# How a minibinder sits on an eL8-family protein, substitution by substitution

The starting design is a 94-residue helical minibinder that rests mainly on its third and fifth helices. Its target is a ribosomal protein eL8/eL30/eS12/Gadd45 domain-containing protein from the Terrabacteria group. All structures and binding effects here are computed rather than measured.

Target: MNDWLKHLGLAYRAGKIVTGEDNIIYHIREKKVNLVIVATNASNNTKKKYFDKCSFYNIQCIEQGTIQDISHAIGKNNRVAVGVTDAGFAKGLLAKILK

Starting design: SEEEGYRLIRDVLRDAGDPKKVERHLDKLVRFIEKNPNLPLNVSQAAANLVINVRNAGPKATPEDIRELAERLLDAKDTAEINAASLDFRRRAQ

Structure prediction before any mutation:
Amino acid sequence: MNDWLKHLGLAYRAGKIVTGEDNIIYHIREKKVNLVIVATNASNNTKKKYFDKCSFYNIQCIEQGTIQDISHAIGKNNRVAVGVTDAGFAKGLLAKILK
Amino acid sequence: SEEEGYRLIRDVLRDAGDPKKVERHLDKLVRFIEKNPNLPLNVSQAAANLVINVRNAGPKATPEDIRELAERLLDAKDTAEINAASLDFRRRAQ
């Protein structure tokens, strides 16, 4: 498992990851999200939805990892996106993705 | 410095037709981000998005796709414009 996916699992266990479309969008609107990661194999409509919502609230949104990899890292199924609700974990995830 | 970050993005724009030069510039951008943790969000986000999107697209991104992404990232005023550039690039480079 890639280092950034291990770190995603740590962030999830620390309570710093939100999942589920309505829940992610709720936290985006409350400005409690520092980064949204959308799976590279999510549908174009799903990608547009998250990117547009993040853009409206000035939140960084990236495509990284597959639905399978993201879901496995947090012990869930069919998770097309995650919201990172902690600035430190968001920075650490980006750093590991870039390596 | 902020100027260094945008210079490195311009280097990618200039050399978009040469995959070896592009990869060297992306490596420099990664080191730039690592060395400058407190930069203004615009330059750090632009640099990160350029690296992530170009590397994820790999050979599916044409030189024209890379040039357009770099140009939009150089002109981006906020996170919304950076996000829009990234989404459009990924849709083109499918």

Binder V30 and I33 (helix 2) join A48, V51 and I52 (helix 3) around target L98, while binder R55 and N56 add hydrogen bonds. On helix 5, T79, A80 and N83 meet the target between S55 and C61. Farther along, binder L87 lies against target K47, K48 and F51, and binder R90 forms a salt bridge with target E63.

Each step starts from the best design so far and is compared with it. Only improvements carry forward.

## The L98 patch and the polar contacts beside it

Step 1 combines V30I and I52Y, and predicted affinity turns out far lower. Both original residues touch target L98, and I52 also reaches target I62 and I97. The variant cannot be placed reliably on the target. A tyrosine ring may be too bulky for this aliphatic patch, though V30I could share the blame.

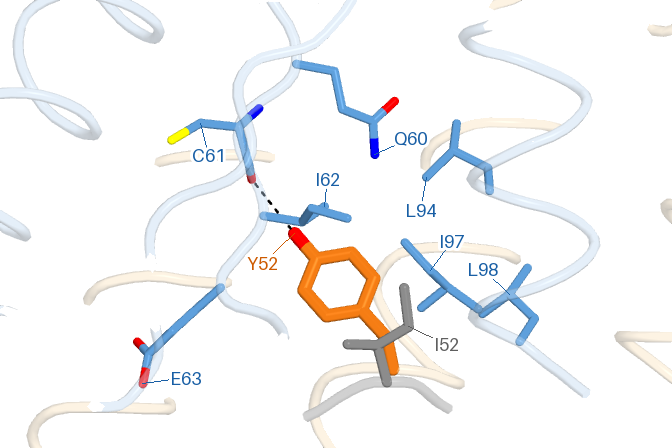
I52Y near target I62, I97 and L98, with the old side chain gray, the new one orange and target residues blue. The close-ups each come from a single predicted structure, whose polar contacts are dashed; the text counts only contacts that most of the models share.

Step 2 makes N56D and N83D. Binding-wise, the variant is predicted to be badly impaired. Binder N56 hydrogen-bonds to target Q64 and the E63 backbone, and binder N83 to target S55 and the backbone of I59 and C61. Aspartate has asparagine's shape but is charged and cannot donate to a backbone carbonyl. That could hurt at either site, but there is no trustworthy pose to check.

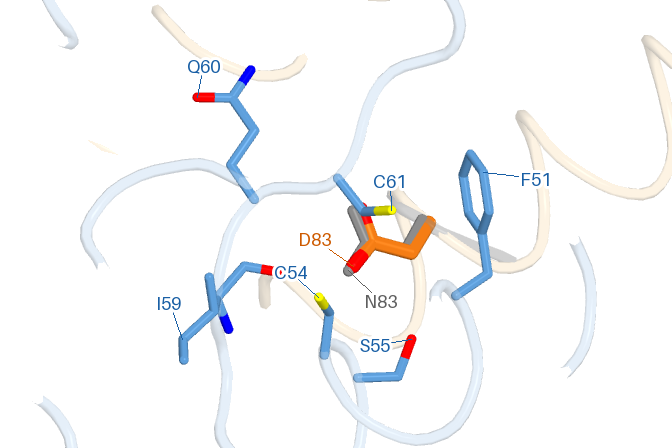
N83D laid onto the earlier pose, beside target S55, I59 and C61.

Step 3 is I33L, and its modelled interface is likely better than the starting one. Isoleucine sits against target L98, whereas leucine only grazes it, so the contacts don't explain the gain. Leucine's greater preference for helices might help helix 2. I33L carries forward.

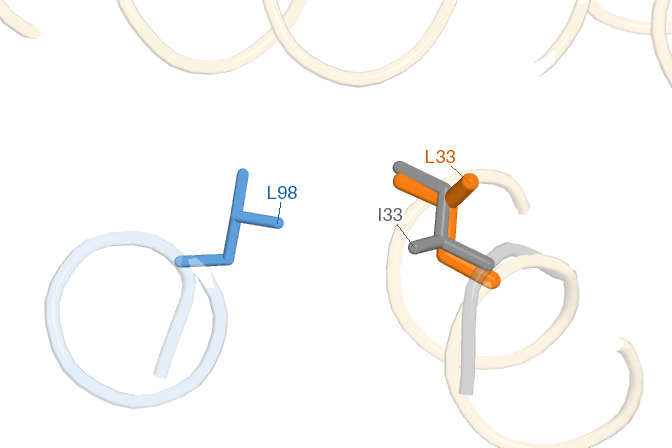
I33L beside target L98.

Step 4 is N53Q, which according to the structural model greatly decreases binding. Neither residue at this helix 3 position keeps a steady contact with the target. Elsewhere, binder R90 ends up near target K47, bringing two positive charges together. That may contribute, but the size of the loss is largely unexplained.

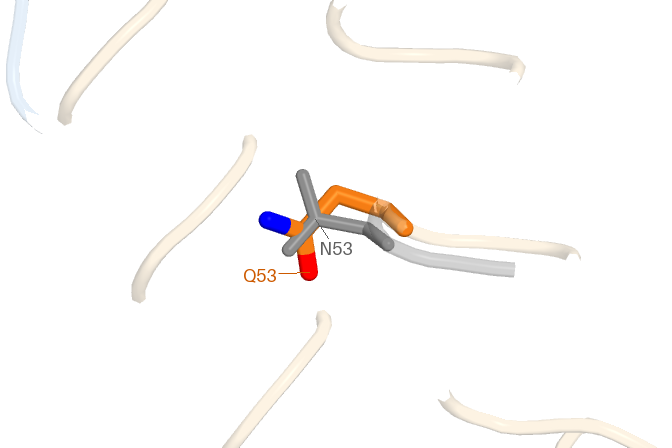
N53Q, with no target residue close enough to draw.

## Around target S55, N58 and Q60

Step 5 brings in A80H, and computed affinity comes out much lower. Binder A80 nestles against target S55 while its backbone hydrogen-bonds to target N58. Histidine keeps the S55 contact but loses that bond. My reading is that the ring is too large for such a close approach.

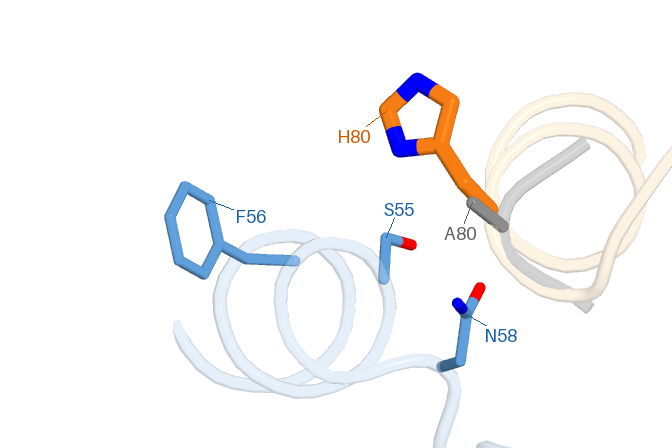
A80H with target S55, F56 and N58.

Step 6 is N49D, and binding-wise the variant is predicted to be essentially unchanged. Binder N49 only brushes target Q60, C61 and I62, while aspartate hydrogen-bonds to Q60. Meanwhile binder T79 loses its packing against Q60, and binder L87 picks up target K48, a contact absent from the I33L model. These changes may cancel out, and N49D is not kept.

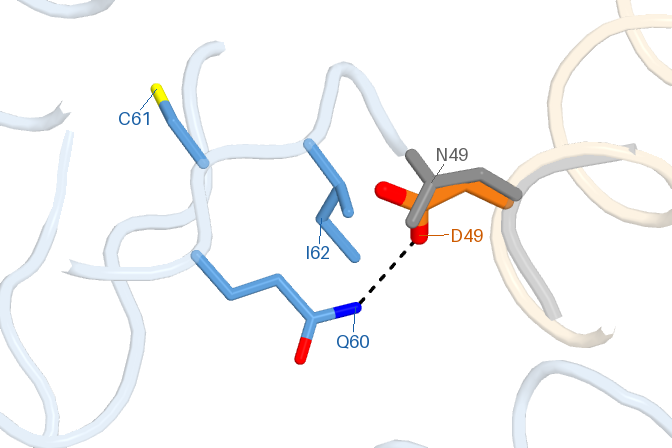
N49D next to target Q60, C61 and I62.

## Along helix 5

Step 7 pairs L87G with R91D, and in the structural model binding falls sharply. In the best design so far, binder L87 covers target K47 and F51, while binder R91 leans on target K48 and hydrogen-bonds to the N44 backbone. Glycine merely skims target E63, and aspartate holds no contact.

The binder shifts, bringing its L41 against target N58, I59 and Q60, while its V30 and A48 leave target L98. Lost hydrophobic cover, a more flexible helix and the charge reversal could all contribute.

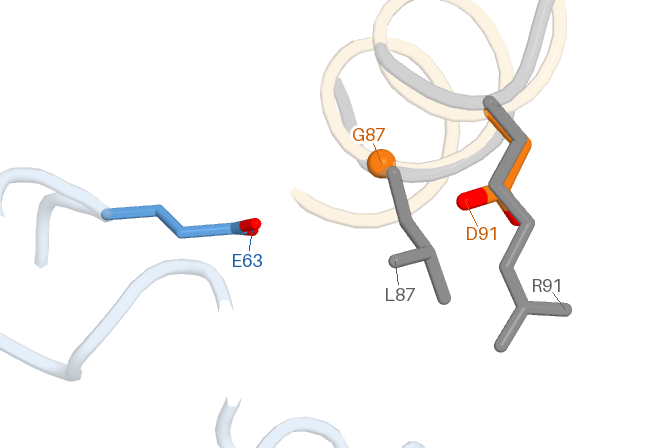
L87G and R91D near target E63, with the old binder laid onto the new pose.

Step 8 makes A80S and Q94N, after which predicted affinity is lower. Serine preserves alanine's contact with target S55 and its backbone bond to N58. Binder Q94 makes only glancing contact with target N44, and the shorter asparagine loses even that. Such small differences don't reveal which substitution is responsible.

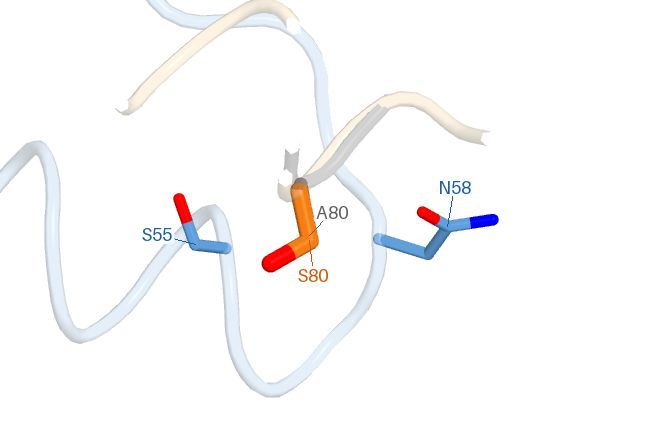
A80S beside target S55 and N58.

Step 9 is A80I, whose modelled interface is likely far worse than that of the best design so far. Isoleucine still touches target S55, but binder positions 79 and 80 both lose their backbone bonds to target N58. Binder A48 also leaves target L98, and binder N56 loses its bond to the target E63 backbone. As with histidine, extra bulk seems to disturb how the binder sits.

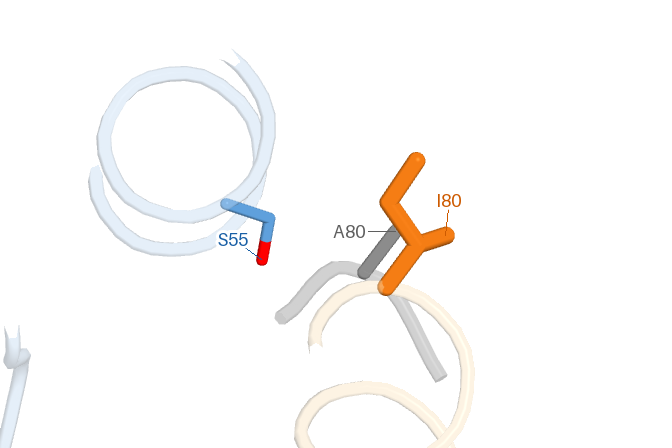
A80I at target S55, with the old binder laid onto the new pose.

Step 10 combines R91L and Q94M. Binding-wise, this variant is expected to be severely impaired. Binder R91 bonds to the target N44 backbone and rests on K48, whereas leucine only grazes N44. Methionine loses glutamine's faint contact with N44. The end of helix 5 seems to suit polar side chains, although the two effects can't be separated.

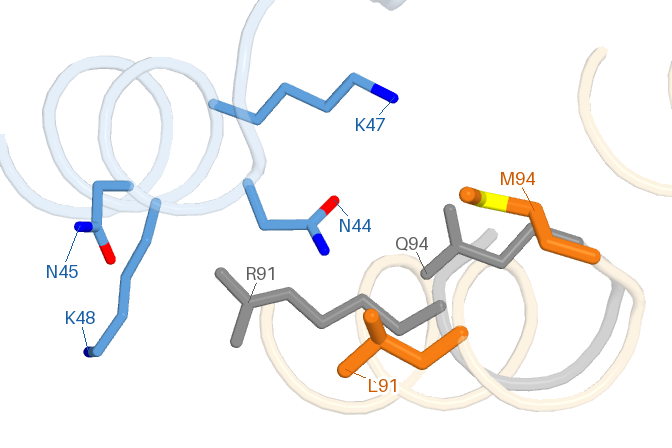
R91L and Q94M near target N44, K47 and K48.

Step 11 is R90L, which according to the structural model leaves binding about the same. The salt bridge to target E63 disappears, but leucine still lies against E63 and adds target F51, while binder L87 gains target K48. The new packing plausibly makes up for the lost charge pair. R90 stays.

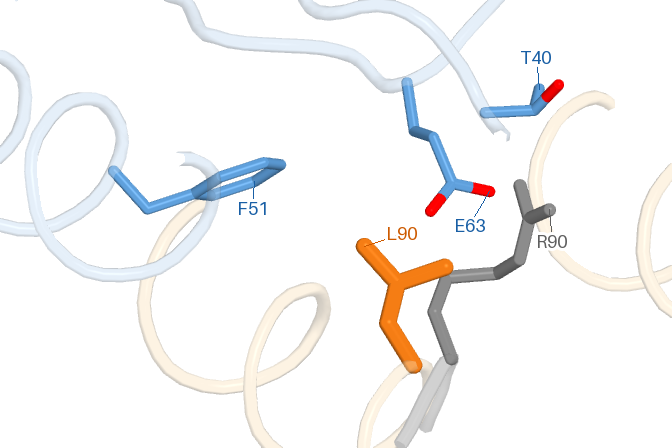
R90L with target T40, F51 and E63.

## The target's strand edge and the helices over it

Step 12 is N83I, and predicted affinity turns out far lower. Asparagine ties the binder to target S55 and the backbone of I59 and C61, using hydrogen bonds that an isoleucine side chain cannot make. The binder adopts a different pose, with I83 against target K47, K48 and F51. This suggests that the amide helps set the position of helix 5.

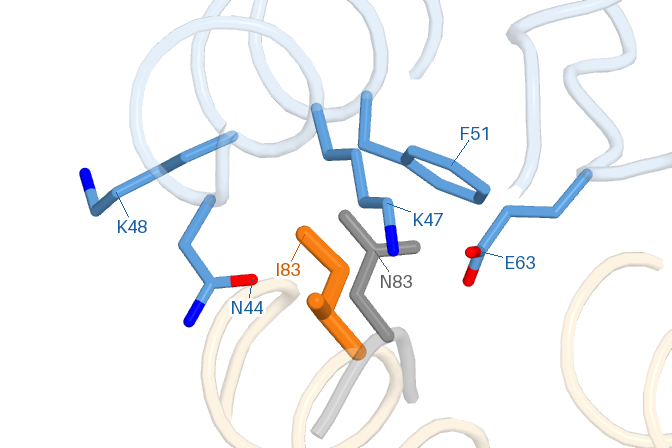
N83I near target K47, K48 and F51, with the old binder laid onto the new pose.

Step 13 is N83M, and the computed interface is likely far worse than that of the best design so far. Methionine is flexible and unbranched, but it too lacks the amide that bonds to target S55, I59 and C61. No reliable pose emerges, which fits a need for that hydrogen-bonding pattern.

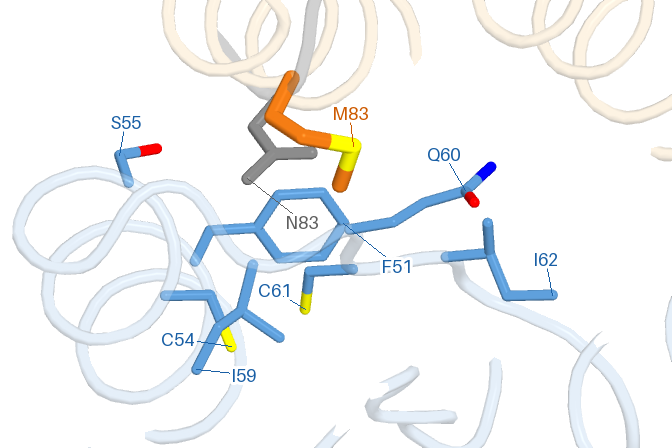
N83M laid onto the earlier pose, beside target S55, I59 and C61.

Step 14 is N53G, and binding-wise the variant is predicted to be impaired. Neither asparagine nor glycine holds a target contact here, and the loss comes despite a new hydrogen bond from binder N49 to target Q60. The contacts don't account for it. Since glutamine also fares poorly, N53 may support the binder's own local structure.

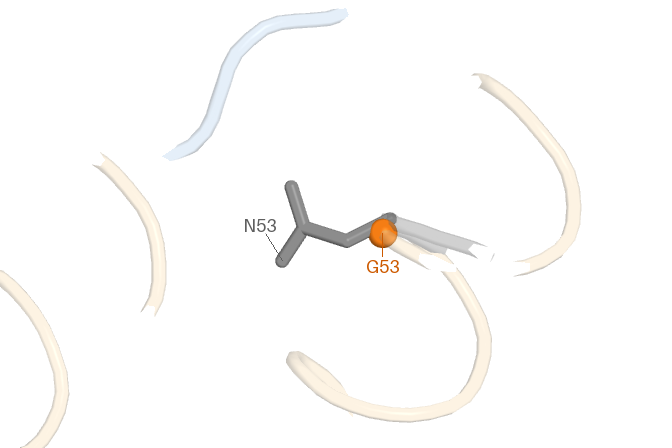
N53G, with no target residue near enough to show.

Step 15 joins T79Y and N83W, and the structural model has binding dropping steeply. Binder T79 originally lies along target N58, I59 and Q60, with a backbone bond to N58, but tyrosine lands on F51, C54 and S55. Tryptophan trades asparagine's hydrogen bonds for one to target E63 and packing against N44, K47 and F51.

The pose shifts, separating binder A48 from target L98 and binder A80 from target S55. The large rings find contacts, but apparently at the expense of the original fit.

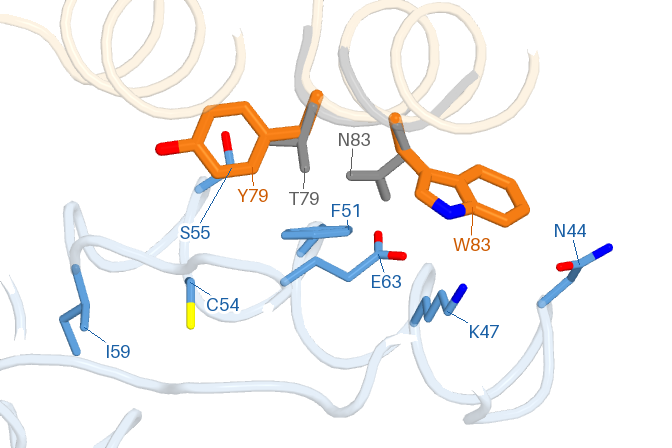
T79Y and N83W near target K47, F51, S55 and E63, with the old binder laid onto the new pose.

## The F51 face and the N58 loop

Step 16 makes N49T and L87Y, and predicted affinity comes out higher. Threonine only brushes target Q60, where asparagine also brushed C61 and I62. Tyrosine keeps leucine's contacts with target K47 and F51 and adds K48, while binder R90 gains a hydrogen bond to the target E63 backbone.

An aromatic ring suits a surface made of phenylalanine and the hydrocarbon stems of lysines. That offers a plausible explanation, but neither substitution is tested alone. Both carry forward alongside I33L.

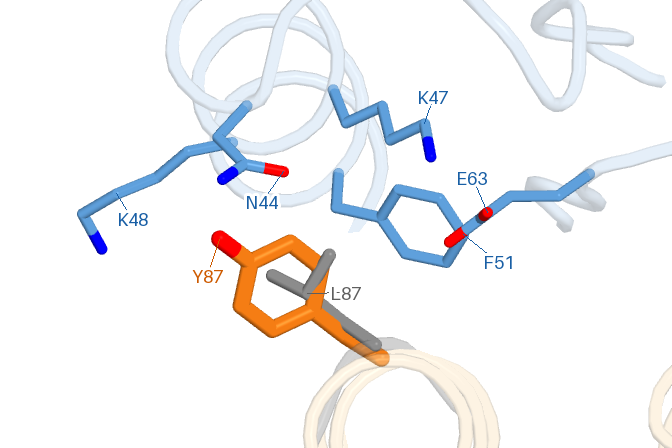
L87Y beside target K47, K48 and F51.

Step 17 pairs T79I with R90I, giving a modelled interface likely on a par with the best design so far. I79 keeps threonine's packing along target N58, I59 and Q60, though binder positions 79 and 80 lose their backbone bonds to N58. I90 gives up arginine's polar bonds to target E63 but lies against both E63 and F51. That packing, plus a hydrogen bond from binder Q94 to target N44, may offset the losses. Neither substitution is kept.

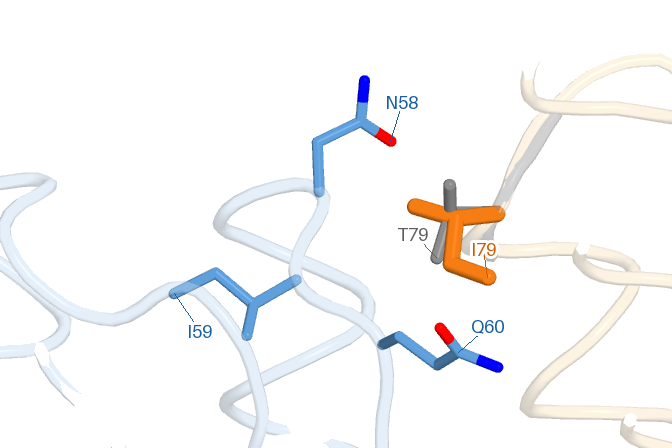
T79I alongside target N58, I59 and Q60.

Step 18 combines N53Q and T79I. Binding-wise, the variant is predicted to be heavily impaired. I79 again keeps the loop packing without the backbone bond, and Q53 just reaches target E63, where asparagine had no steady contact. Binder R90 loses its bond to the E63 backbone, while binder Q45 gains one to target Q60. N53Q is the likelier culprit, since it is costly alone in step 4.

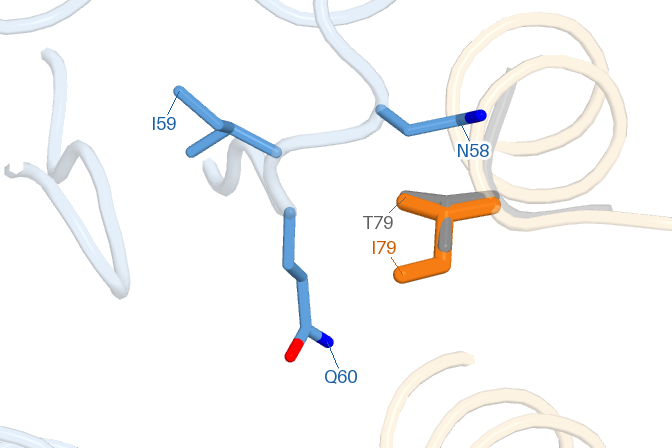
T79I in this variant, with target N58, I59 and Q60.

## The whole interface

The best design overall comes from step 16 and carries I33L, N49T and L87Y. It is predicted to bind far better than the start, and its interface is modelled with confidence.

Final design: SEEEGYRLIRDVLRDAGDPKKVERHLDKLVRFLEKNPNLPLNVSQAAATLVINVRNAGPKATPEDIRELAERLLDAKDTAEINAASYDFRRRAQ

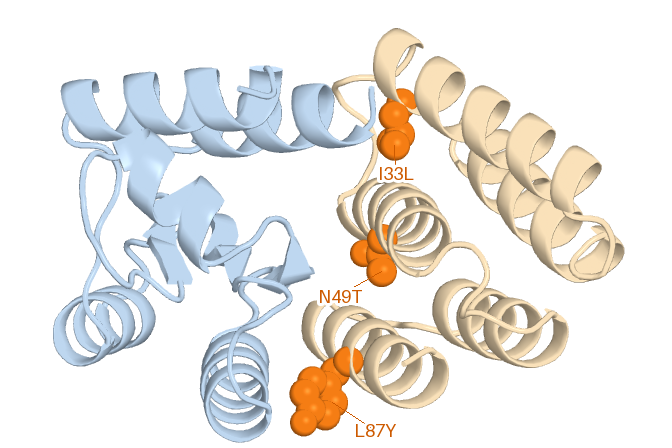
The final complex, with the target pale blue, the binder pale orange and the side chains changed by I33L, N49T and L87Y as orange spheres.

The predictions favor a binder that joins two hydrophobic contacts with a precise polar center. One contact is the aliphatic cluster of binder V30, A48, V51 and I52 around target L98, with leucine preferred nearby at 33. The other needs a substantial side chain at binder 87 over target K47, K48 and F51. Tyrosine does best there, in company with T49.

Between them, the predictions favor asparagine at binder 83, bonded to target S55 and the backbone of I59 and C61. Every variant that replaces it fares far worse. Binder 80 is best left as a small alanine, and N53 is worth keeping despite its lack of steady contacts. Binder N56 and R91 also look worth keeping, although that evidence comes only from paired substitutions. Position 90 is more forgiving, accepting either arginine paired with target E63 or an aliphatic side chain reaching F51.

The things to avoid, on these predictions, are bulk at binder 80, loss of the amide at 83, and glutamine or glycine at 53. With less certainty, the same goes for an aromatic ring at 52, glycine at 87, and an acidic or hydrophobic residue at 91.